# Fitting a helical minibinder to 1-deoxy-D-xylulose-5-phosphate synthase

A protein surface that mixes nonpolar side chains, charges and exposed backbone poses an awkward problem: a binder has to displace water from it while compensating for the polar groups it buries. Here that surface belongs to bacterial 1-deoxy-D-xylulose-5-phosphate synthase, and the binder is a helical miniprotein of 70 residues. All structures and binding outcomes are computed predictions, not measurements.

Target sequence: MLKYIELKSGQNDQGPAWIARVKLSKSGRTVYFNGKALKRADGKGISANYFDLETGEEYWVSGVKKNAQDRHWAGAGIVWIESGVVAEYLKIIGADKIDECLLKVIADLPETEVEKFRNLENTRLA

Starting binder: QSIEELIKEGKNLLKAKLSKPEMLERLEKIREKLKAARKSIDDEGIMPEYIHVMVKISYRIIKIKQELNQ

The predicted pose of the binder on its target:
């Protein structure tokens, strides 16, 4: 599944961001990305809607927007895109090529080991 | 300060009756202390308790920020 992922903790809306293929938990409430498990915080998120189960670092995770304006709160900075999803991304935004002023193509990130997070995901939150 | 003491402090803080801004400030501080202590954990027996308290703290921080519209 293709997602936009942006680090929010301590970044003033200019944090590292990715367009990448991710895995979801069976419930769909956990996103596995780049060796991390990001848990959805229920409710109306303003600055972040996910947090890293290991570090508590706060993230914004969304689907990829057709207008290519994925930065949360119209933030700035280069977005890294996995090479393996470029064609799918371009199809979504209706473009022929990556705008290198906005996006940097990177090698596909390693697959996240989902099993190591099983106990973390089952922690009761409320 | 030992990891066991930090975990206990985190658990007690989660039960405290504080204003949302004060709770947020204290939860963020204890989370940073717990993160710094993570690398000193040698005992696999303490790891589940560390993880549990970190997840609860992290969730509470996001919920408070939502309530404060931050």
């Amino acid at each position: 599944m293709l997602k936009y992922i942006e680090l929010k903790s301590g970044q003033n809306d200019q944090g590292p961001a990715w367009i990448a293929r991710v895995k979801l938990s069976k419930s769909g409430r956990t996103v596995y990305f780049n060796g991390k498990a990001l848990k959805r915080a229920d409710g109306k998120g303003i600055s972040a809607n996910y947090f890293d189960l290991e570090t508590g670092e706060e993230y914004w995770v969304s689907g990829v927007k057709k207008n290519a304006q994925d930065r949360h709160w119209a933030g700035a900075g280069i977005v890294w895109i996995e090479s393996g999803v470029v064609a799918e991304y371009l199809k979504i935004i209706g473009a022929d090529k990556i705008d290198e002023c906005l996006l940097k193509v990177i090698a596909d990130l390693p697959e996240t080991e989902v099993e190591k997070f099983r106990n973390l995901e089952n922690t009761r939150l409320a | 300060q030992s990891i066991e003491e930090l975990i206990k402090e985190g658990k007690n803080l989660l039960k405290a009756k504080l204003s949302k801004p004060e709770m947020l400030e204290r939860l963020e501080k204890i989370r940073e202390k717990l993160k710094a202590a993570r690398k000193s954990i040698d005992d696999e027996g303490i790891m589940p308790e560390y993880i549990h308290v970190m997840v609860k703290i992290s969730y509470r921080i996001i919920k408070i920020k939502q309530e404060l519209n931050q």

Each design is built from and compared with the current lead, the best design so far. Substitutions are always in the binder, which initially meets the target mainly through its third helix, with help from its second.

## Ser58→Asp and Asn69→Glu

The predicted effect of Ser58→Asp with Asn69→Glu on binding is detrimental. In the lead, binder Ser58 rests against target Phe51, while Asn69, in the binder's tail, grazes target Ile46. The variant cannot be placed reliably. A carboxylate beside an aromatic ring may be costly to bury, but either substitution could be responsible.

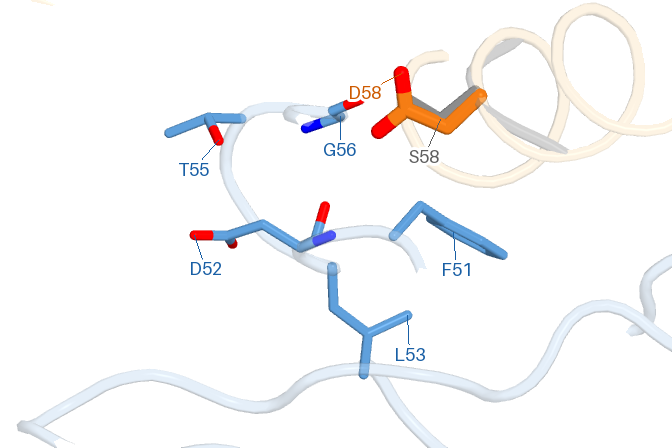
Ser58→Asp overlaid on the earlier pose near target Phe51 and Leu53, with the old side chain gray, the new one orange and target residues blue. Each close-up shows one of several predicted models, with close polar atoms joined by dashes; the text goes by what most predictions agree on, which may be fewer bonds.

## Lys56→Glu and Tyr59→Ile

The Lys56→Glu, Tyr59→Ile variant is predicted to be a weaker binder than the lead. Binder Tyr59 lies across target Ala41, Phe51 and Leu125, and binder Lys56 just reaches target Thr123 and Arg124. The new binding geometry is uncertain. Isoleucine probably cannot span the patch that the ring covers, though the charge reversal may also contribute.

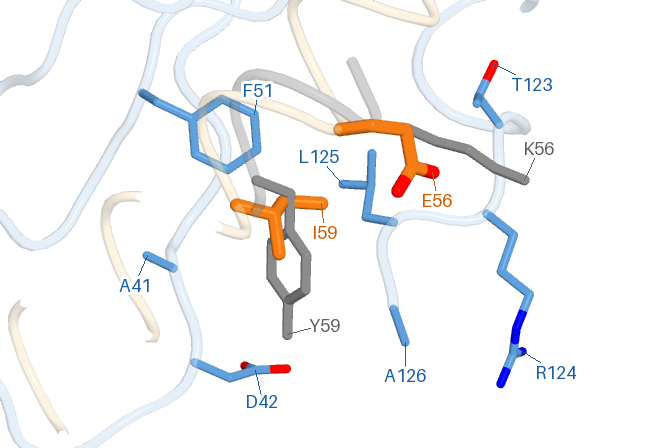
Tyr59→Ile and Lys56→Glu with target Ala41, Phe51, Thr123, Arg124 and Leu125.

## Arg31→Tyr and Ile62→Phe

With Arg31→Tyr and Ile62→Phe, modelled binding gets worse. Arg31, on the binder's second helix, hydrogen-bonds to the backbone of target Gly56 and forms a salt bridge with target Glu58. Binder Ile62 sits against target Ala41 and Phe51. Tyrosine cannot keep that salt bridge, and phenylalanine may be too bulky, but with no dependable model of the variant, neither is established as the cause.

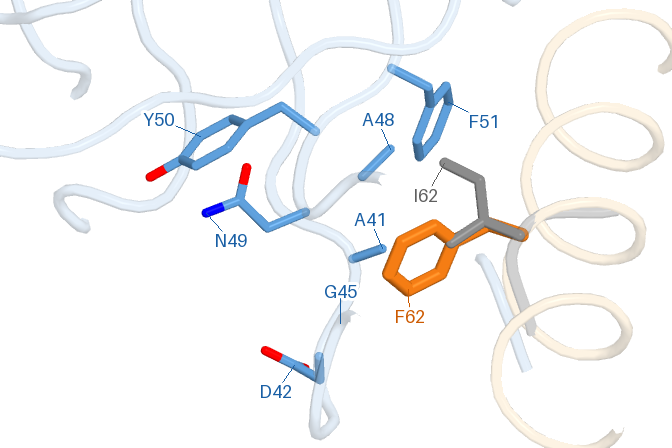
Ile62→Phe overlaid on the earlier pose, among target Ala41, Ala48, Tyr50 and Phe51.

## Lys56→Arg

The computed effect of Lys56→Arg on binding is neutral. Like lysine, arginine only skims target Thr123 and Arg124, though it also brushes target Ala126, and binder Asn69 settles against target Ile46. Keeping the same charge at a marginal contact appears to change little, and the starting binder remains the lead.

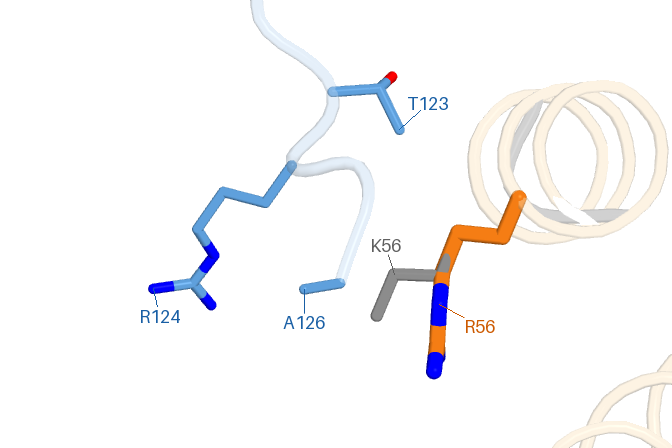
Lys56→Arg beside target Thr123, Arg124 and Ala126.

## Ile51→Arg

The Ile51→Arg variant is predicted to be by far the stronger binder, and it becomes the current lead. Both side chains lean on target Leu120, so the contacts alone do not explain the gain. Arginine's methylene groups may preserve the nonpolar contact while its charged tip suits solvent and the nearby target Glu54, although no salt bridge is seen.

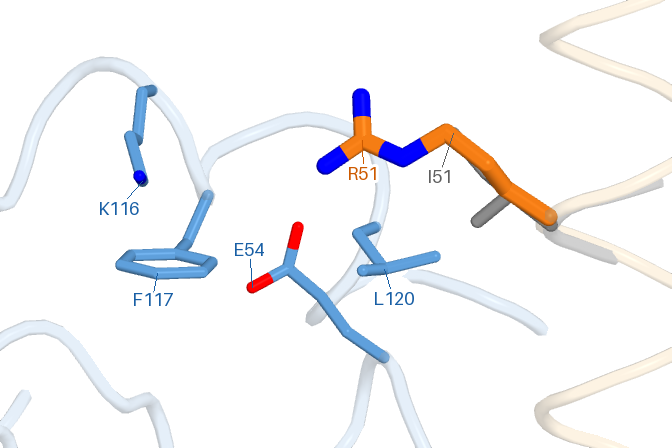
Ile51→Arg with target Glu54, Lys116, Phe117 and Leu120.

## Val55→Arg

When it comes to Val55→Arg, predicted binding gets much worse. In the current lead, binder Val55 nestles among target Leu53, Leu120 and Thr123, and with arginine there no convincing arrangement emerges. This site, only a helical turn from binder position 51, is probably too enclosed and nonpolar for a long, charged side chain.

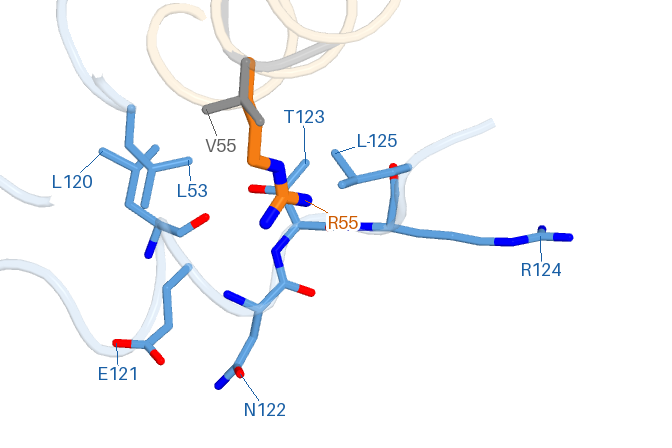
Val55→Arg overlaid on the earlier pose, with target Leu53, Leu120 and Thr123.

## Arg60→Met and Ile62→Tyr

The modelled effect of Arg60→Met with Ile62→Tyr is strongly detrimental. Binder Arg60 makes only glancing contact with target Ala126, whereas binder Ile62 fits against target Ala41, Ala48 and Phe51. The variant's placement is unreliable. Crowding by a ring at position 62 would agree with the phenylalanine design, but neither ring is tested on its own.

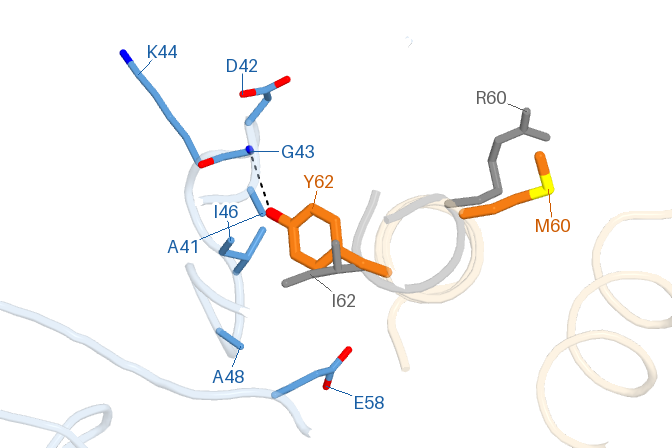
Ile62→Tyr and Arg60→Met with target Ala41, Asp42, Ala48 and Glu58.

## Arg51→Lys and Lys56→Arg

The variant carrying Arg51→Lys and Lys56→Arg is the stronger binder in the prediction, and both substitutions enter the lead. Binder Lys51 loosens the contact with target Leu120, while binder Arg56 stays against target Thr123 and adds a hydrogen bond to the backbone of target Arg124. Elsewhere, binder His52 gains a hydrogen bond to target Thr123, and binder Gln66 and Asn69 meet target Gly43 and Ile46, respectively.

Closer engagement of these loops may account for the gain. Since Lys56→Arg alone is neutral in the starting binder, however, the credit belongs to the pair.

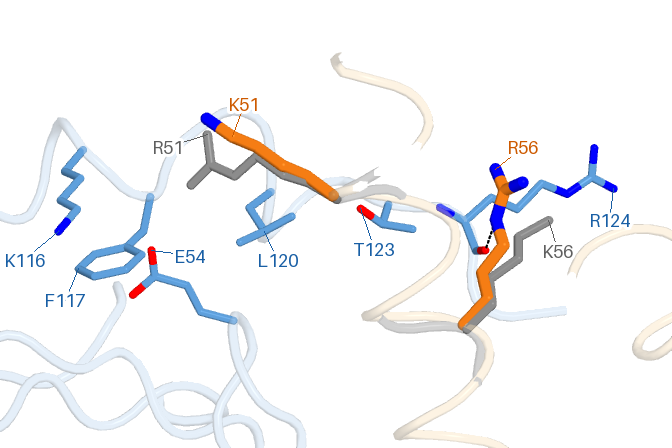
Lys56→Arg and Arg51→Lys with target Glu54, Leu120, Thr123 and Arg124.

## Arg56→Thr

With Arg56→Thr, computed binding gets worse. Threonine scarcely reaches target Thr123 and Arg124, and the backbone hydrogen bond disappears. So do the bond from binder His52 to target Thr123 and the contact between binder Gln66 and target Gly43. Position 56 seems to benefit from the reach, and perhaps the charge, that lysine and arginine share.

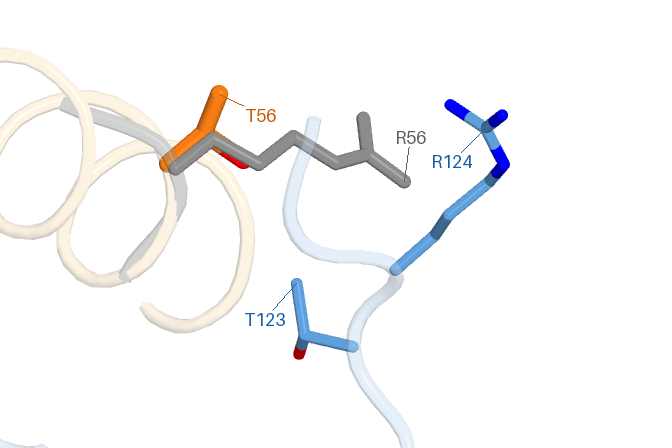
Arg56→Thr beside target Thr123 and Arg124.

## Ser58→Glu and Ile62→Asp

The predicted effect of Ser58→Glu with Ile62→Asp is severely detrimental. Both original side chains touch target Phe51, and the isoleucine also meets target Ala41 and Ala48. The variant finds no well-defined position. Carboxylates on successive helical turns would have to shed water against a nonpolar patch, a likely penalty whose shares cannot be separated here.

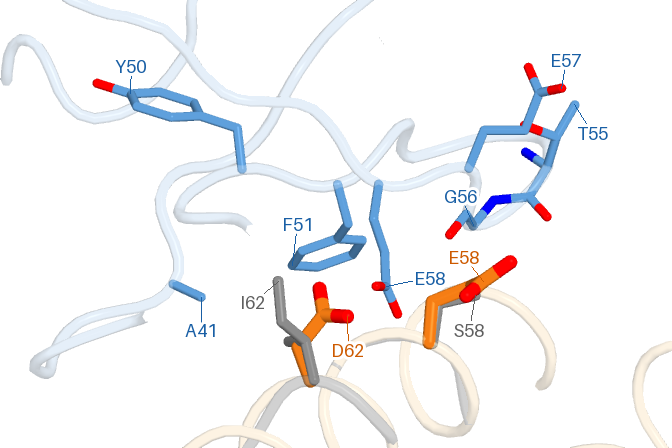
Ile62→Asp and Ser58→Glu overlaid on the earlier pose, near target Ala41, Phe51 and Glu58.

## Pro48→Leu and His52→Arg

The Pro48→Leu, His52→Arg variant is expected to bind more strongly, and it takes over as the lead. Binder Pro48 has no persistent partner, whereas leucine lightly touches target Asn119. Binder Arg52 lies against target Thr123 without histidine's hydrogen bond. Binder Lys51 closes on target Leu120, binder Ile62 reaches target Tyr50, and binder Lys63 moves its hydrogen bond from the backbone of target Asp42 to that of Ala41.

Meanwhile, binder Arg56 loses its bond to target Arg124, and binder Gln66 leaves target Gly45. Better seating of the whole helix may outweigh these losses, though neither substitution can be singled out.

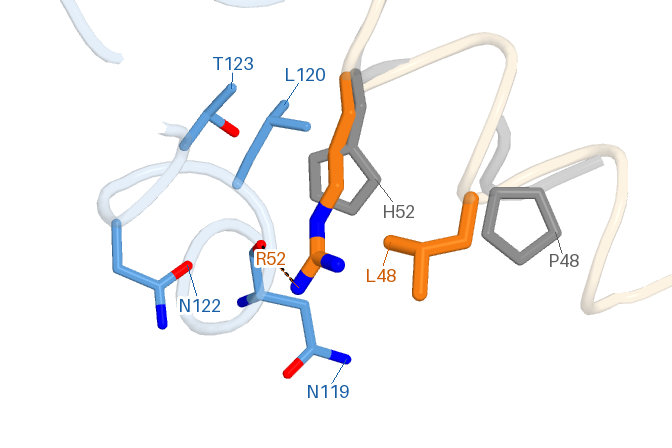
His52→Arg and Pro48→Leu with target Asn119, Leu120 and Thr123.

## Ile62→His

When it comes to Ile62→His, modelled binding gets worse. The lead's isoleucine contacts target Ala41, Ala48, Tyr50, Phe51 and Glu58. Histidine retains target Ala48 and Phe51 and hydrogen-bonds to target Ser47, but the binder shifts. Binder Leu48 gains packing with target Asn119 and Leu120, and binder Lys51 with target Glu54, while binder Lys35 leaves target Thr55 and binder Val55 leaves target Phe51. The new contacts apparently do not repay the disturbed fit.

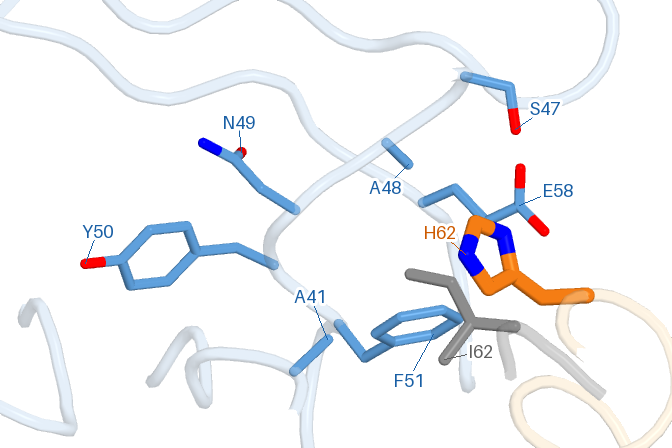
Ile62→His among target Ala41, Ser47, Ala48, Tyr50 and Phe51.

## Arg52→Asp and Tyr59→Glu

The computed effect of Arg52→Asp with Tyr59→Glu is highly detrimental. In the lead, binder Arg52 rests on target Thr123 and binder Tyr59 covers target Phe51 and Leu125. The variant's contacts cannot be trusted. Trading a ring for an acid probably sacrifices nonpolar packing, and the short aspartate may compound the loss.

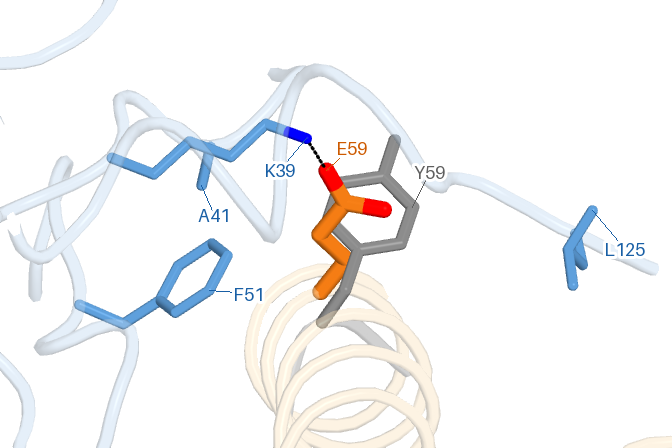
Tyr59→Glu with target Lys39, Ala41, Phe51 and Leu125.

## Ile62→Asn

The Ile62→Asn variant is predicted to be much the weaker binder. Asparagine keeps none of isoleucine's contacts around target Phe51 and finds no lasting replacement. The binder shifts, separating its Lys35 from target Thr55 and breaking the bond from its Lys63 to the backbone of target Ala41. Because asparagine is uncharged and not bulky, the loss of nonpolar packing seems sufficient to do the damage.

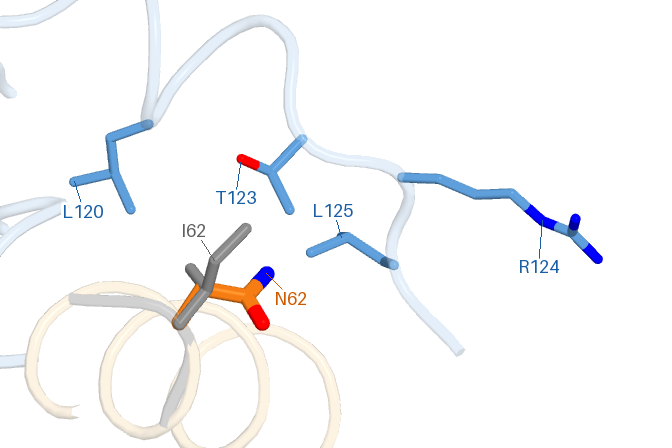
Ile62→Asn, with the old binder overlaid on the new pose, and target Leu120, Thr123, Arg124 and Leu125.

## Ile62→Glu

With Ile62→Glu, predicted binding gets far worse. The binder adopts a different pose, in which glutamate meets target Leu120 and Thr123 instead of the patch around target Phe51. The original site probably disfavors a buried charge, especially one close to target Glu58.

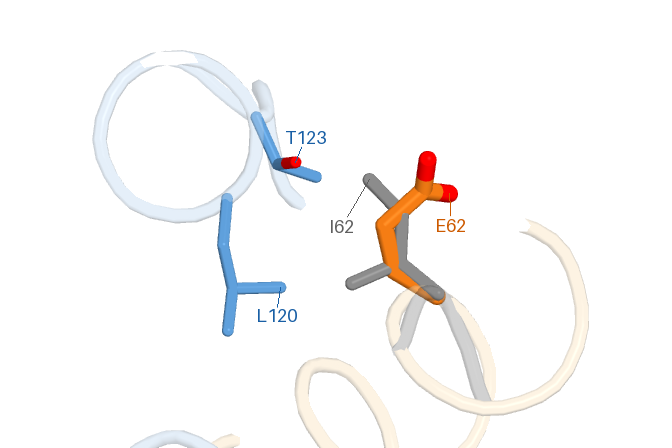
Ile62→Glu, with the old binder overlaid on the new pose, beside target Leu120 and Thr123.

## Asn69→Thr

The modelled effect of Asn69→Thr on binding is neutral, so the lead keeps asparagine. Faint contacts with target Ile46 and Ser47 give way to a hydrogen bond to that serine. In the binder's tail, such a bond may merely replace one made with water.

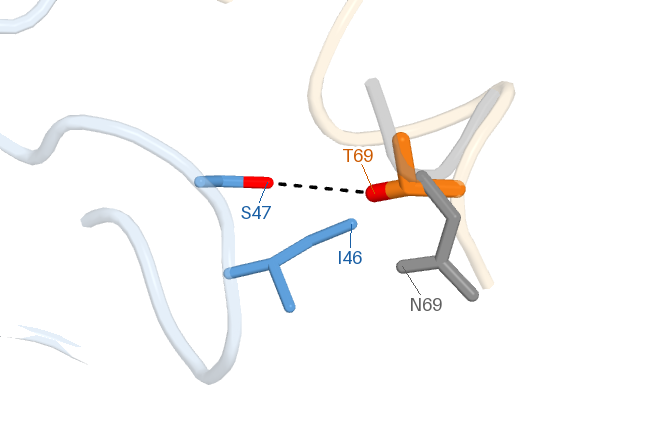
Asn69→Thr beside target Ile46 and Ser47.

## What this target wants from a binder

The best design overall carries Pro48→Leu, Ile51→Lys, His52→Arg and Lys56→Arg. It is predicted to bind far better than the starting binder, with a confidently modelled interface.

Final binder: QSIEELIKEGKNLLKAKLSKPEMLERLEKIREKLKAARKSIDDEGIMLEYKRVMVRISYRIIKIKQELNQ

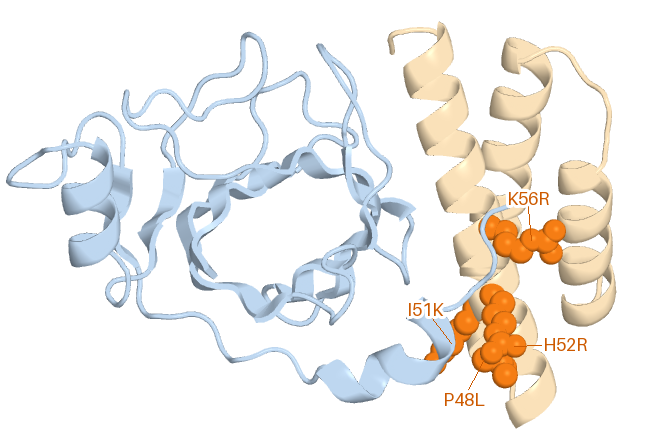
The final complex, with the target pale blue, the binder pale orange and side chains that differ from the start as orange spheres.

The predictions favor an uncharged central stripe on the binder's third helix, facing target Phe51 and its neighbors: compact Val55, small Ser58, aromatic Tyr59 and aliphatic Ile62. The evidence is firmest at positions 55 and 62, since 58 and 59 change only alongside other residues.

Around that stripe, they favor long, basic side chains at binder positions 51, 52 and 56, lying against target Leu120 and Thr123, although Arg52 is supported only together with Leu48. Polar contacts complete the modelled interface. Binder Arg31, Lys35, Lys63 and Gln66 hydrogen-bond to target backbone, and binder Lys65 pairs with target Glu58, but their individual contributions are untested.

The predictions argue against charges in the central stripe, polar side chains and probably large rings at binder position 62, and a short side chain at 56. They favor preserving the nonpolar fit around target Phe51 over adding a hydrogen bond that disturbs it.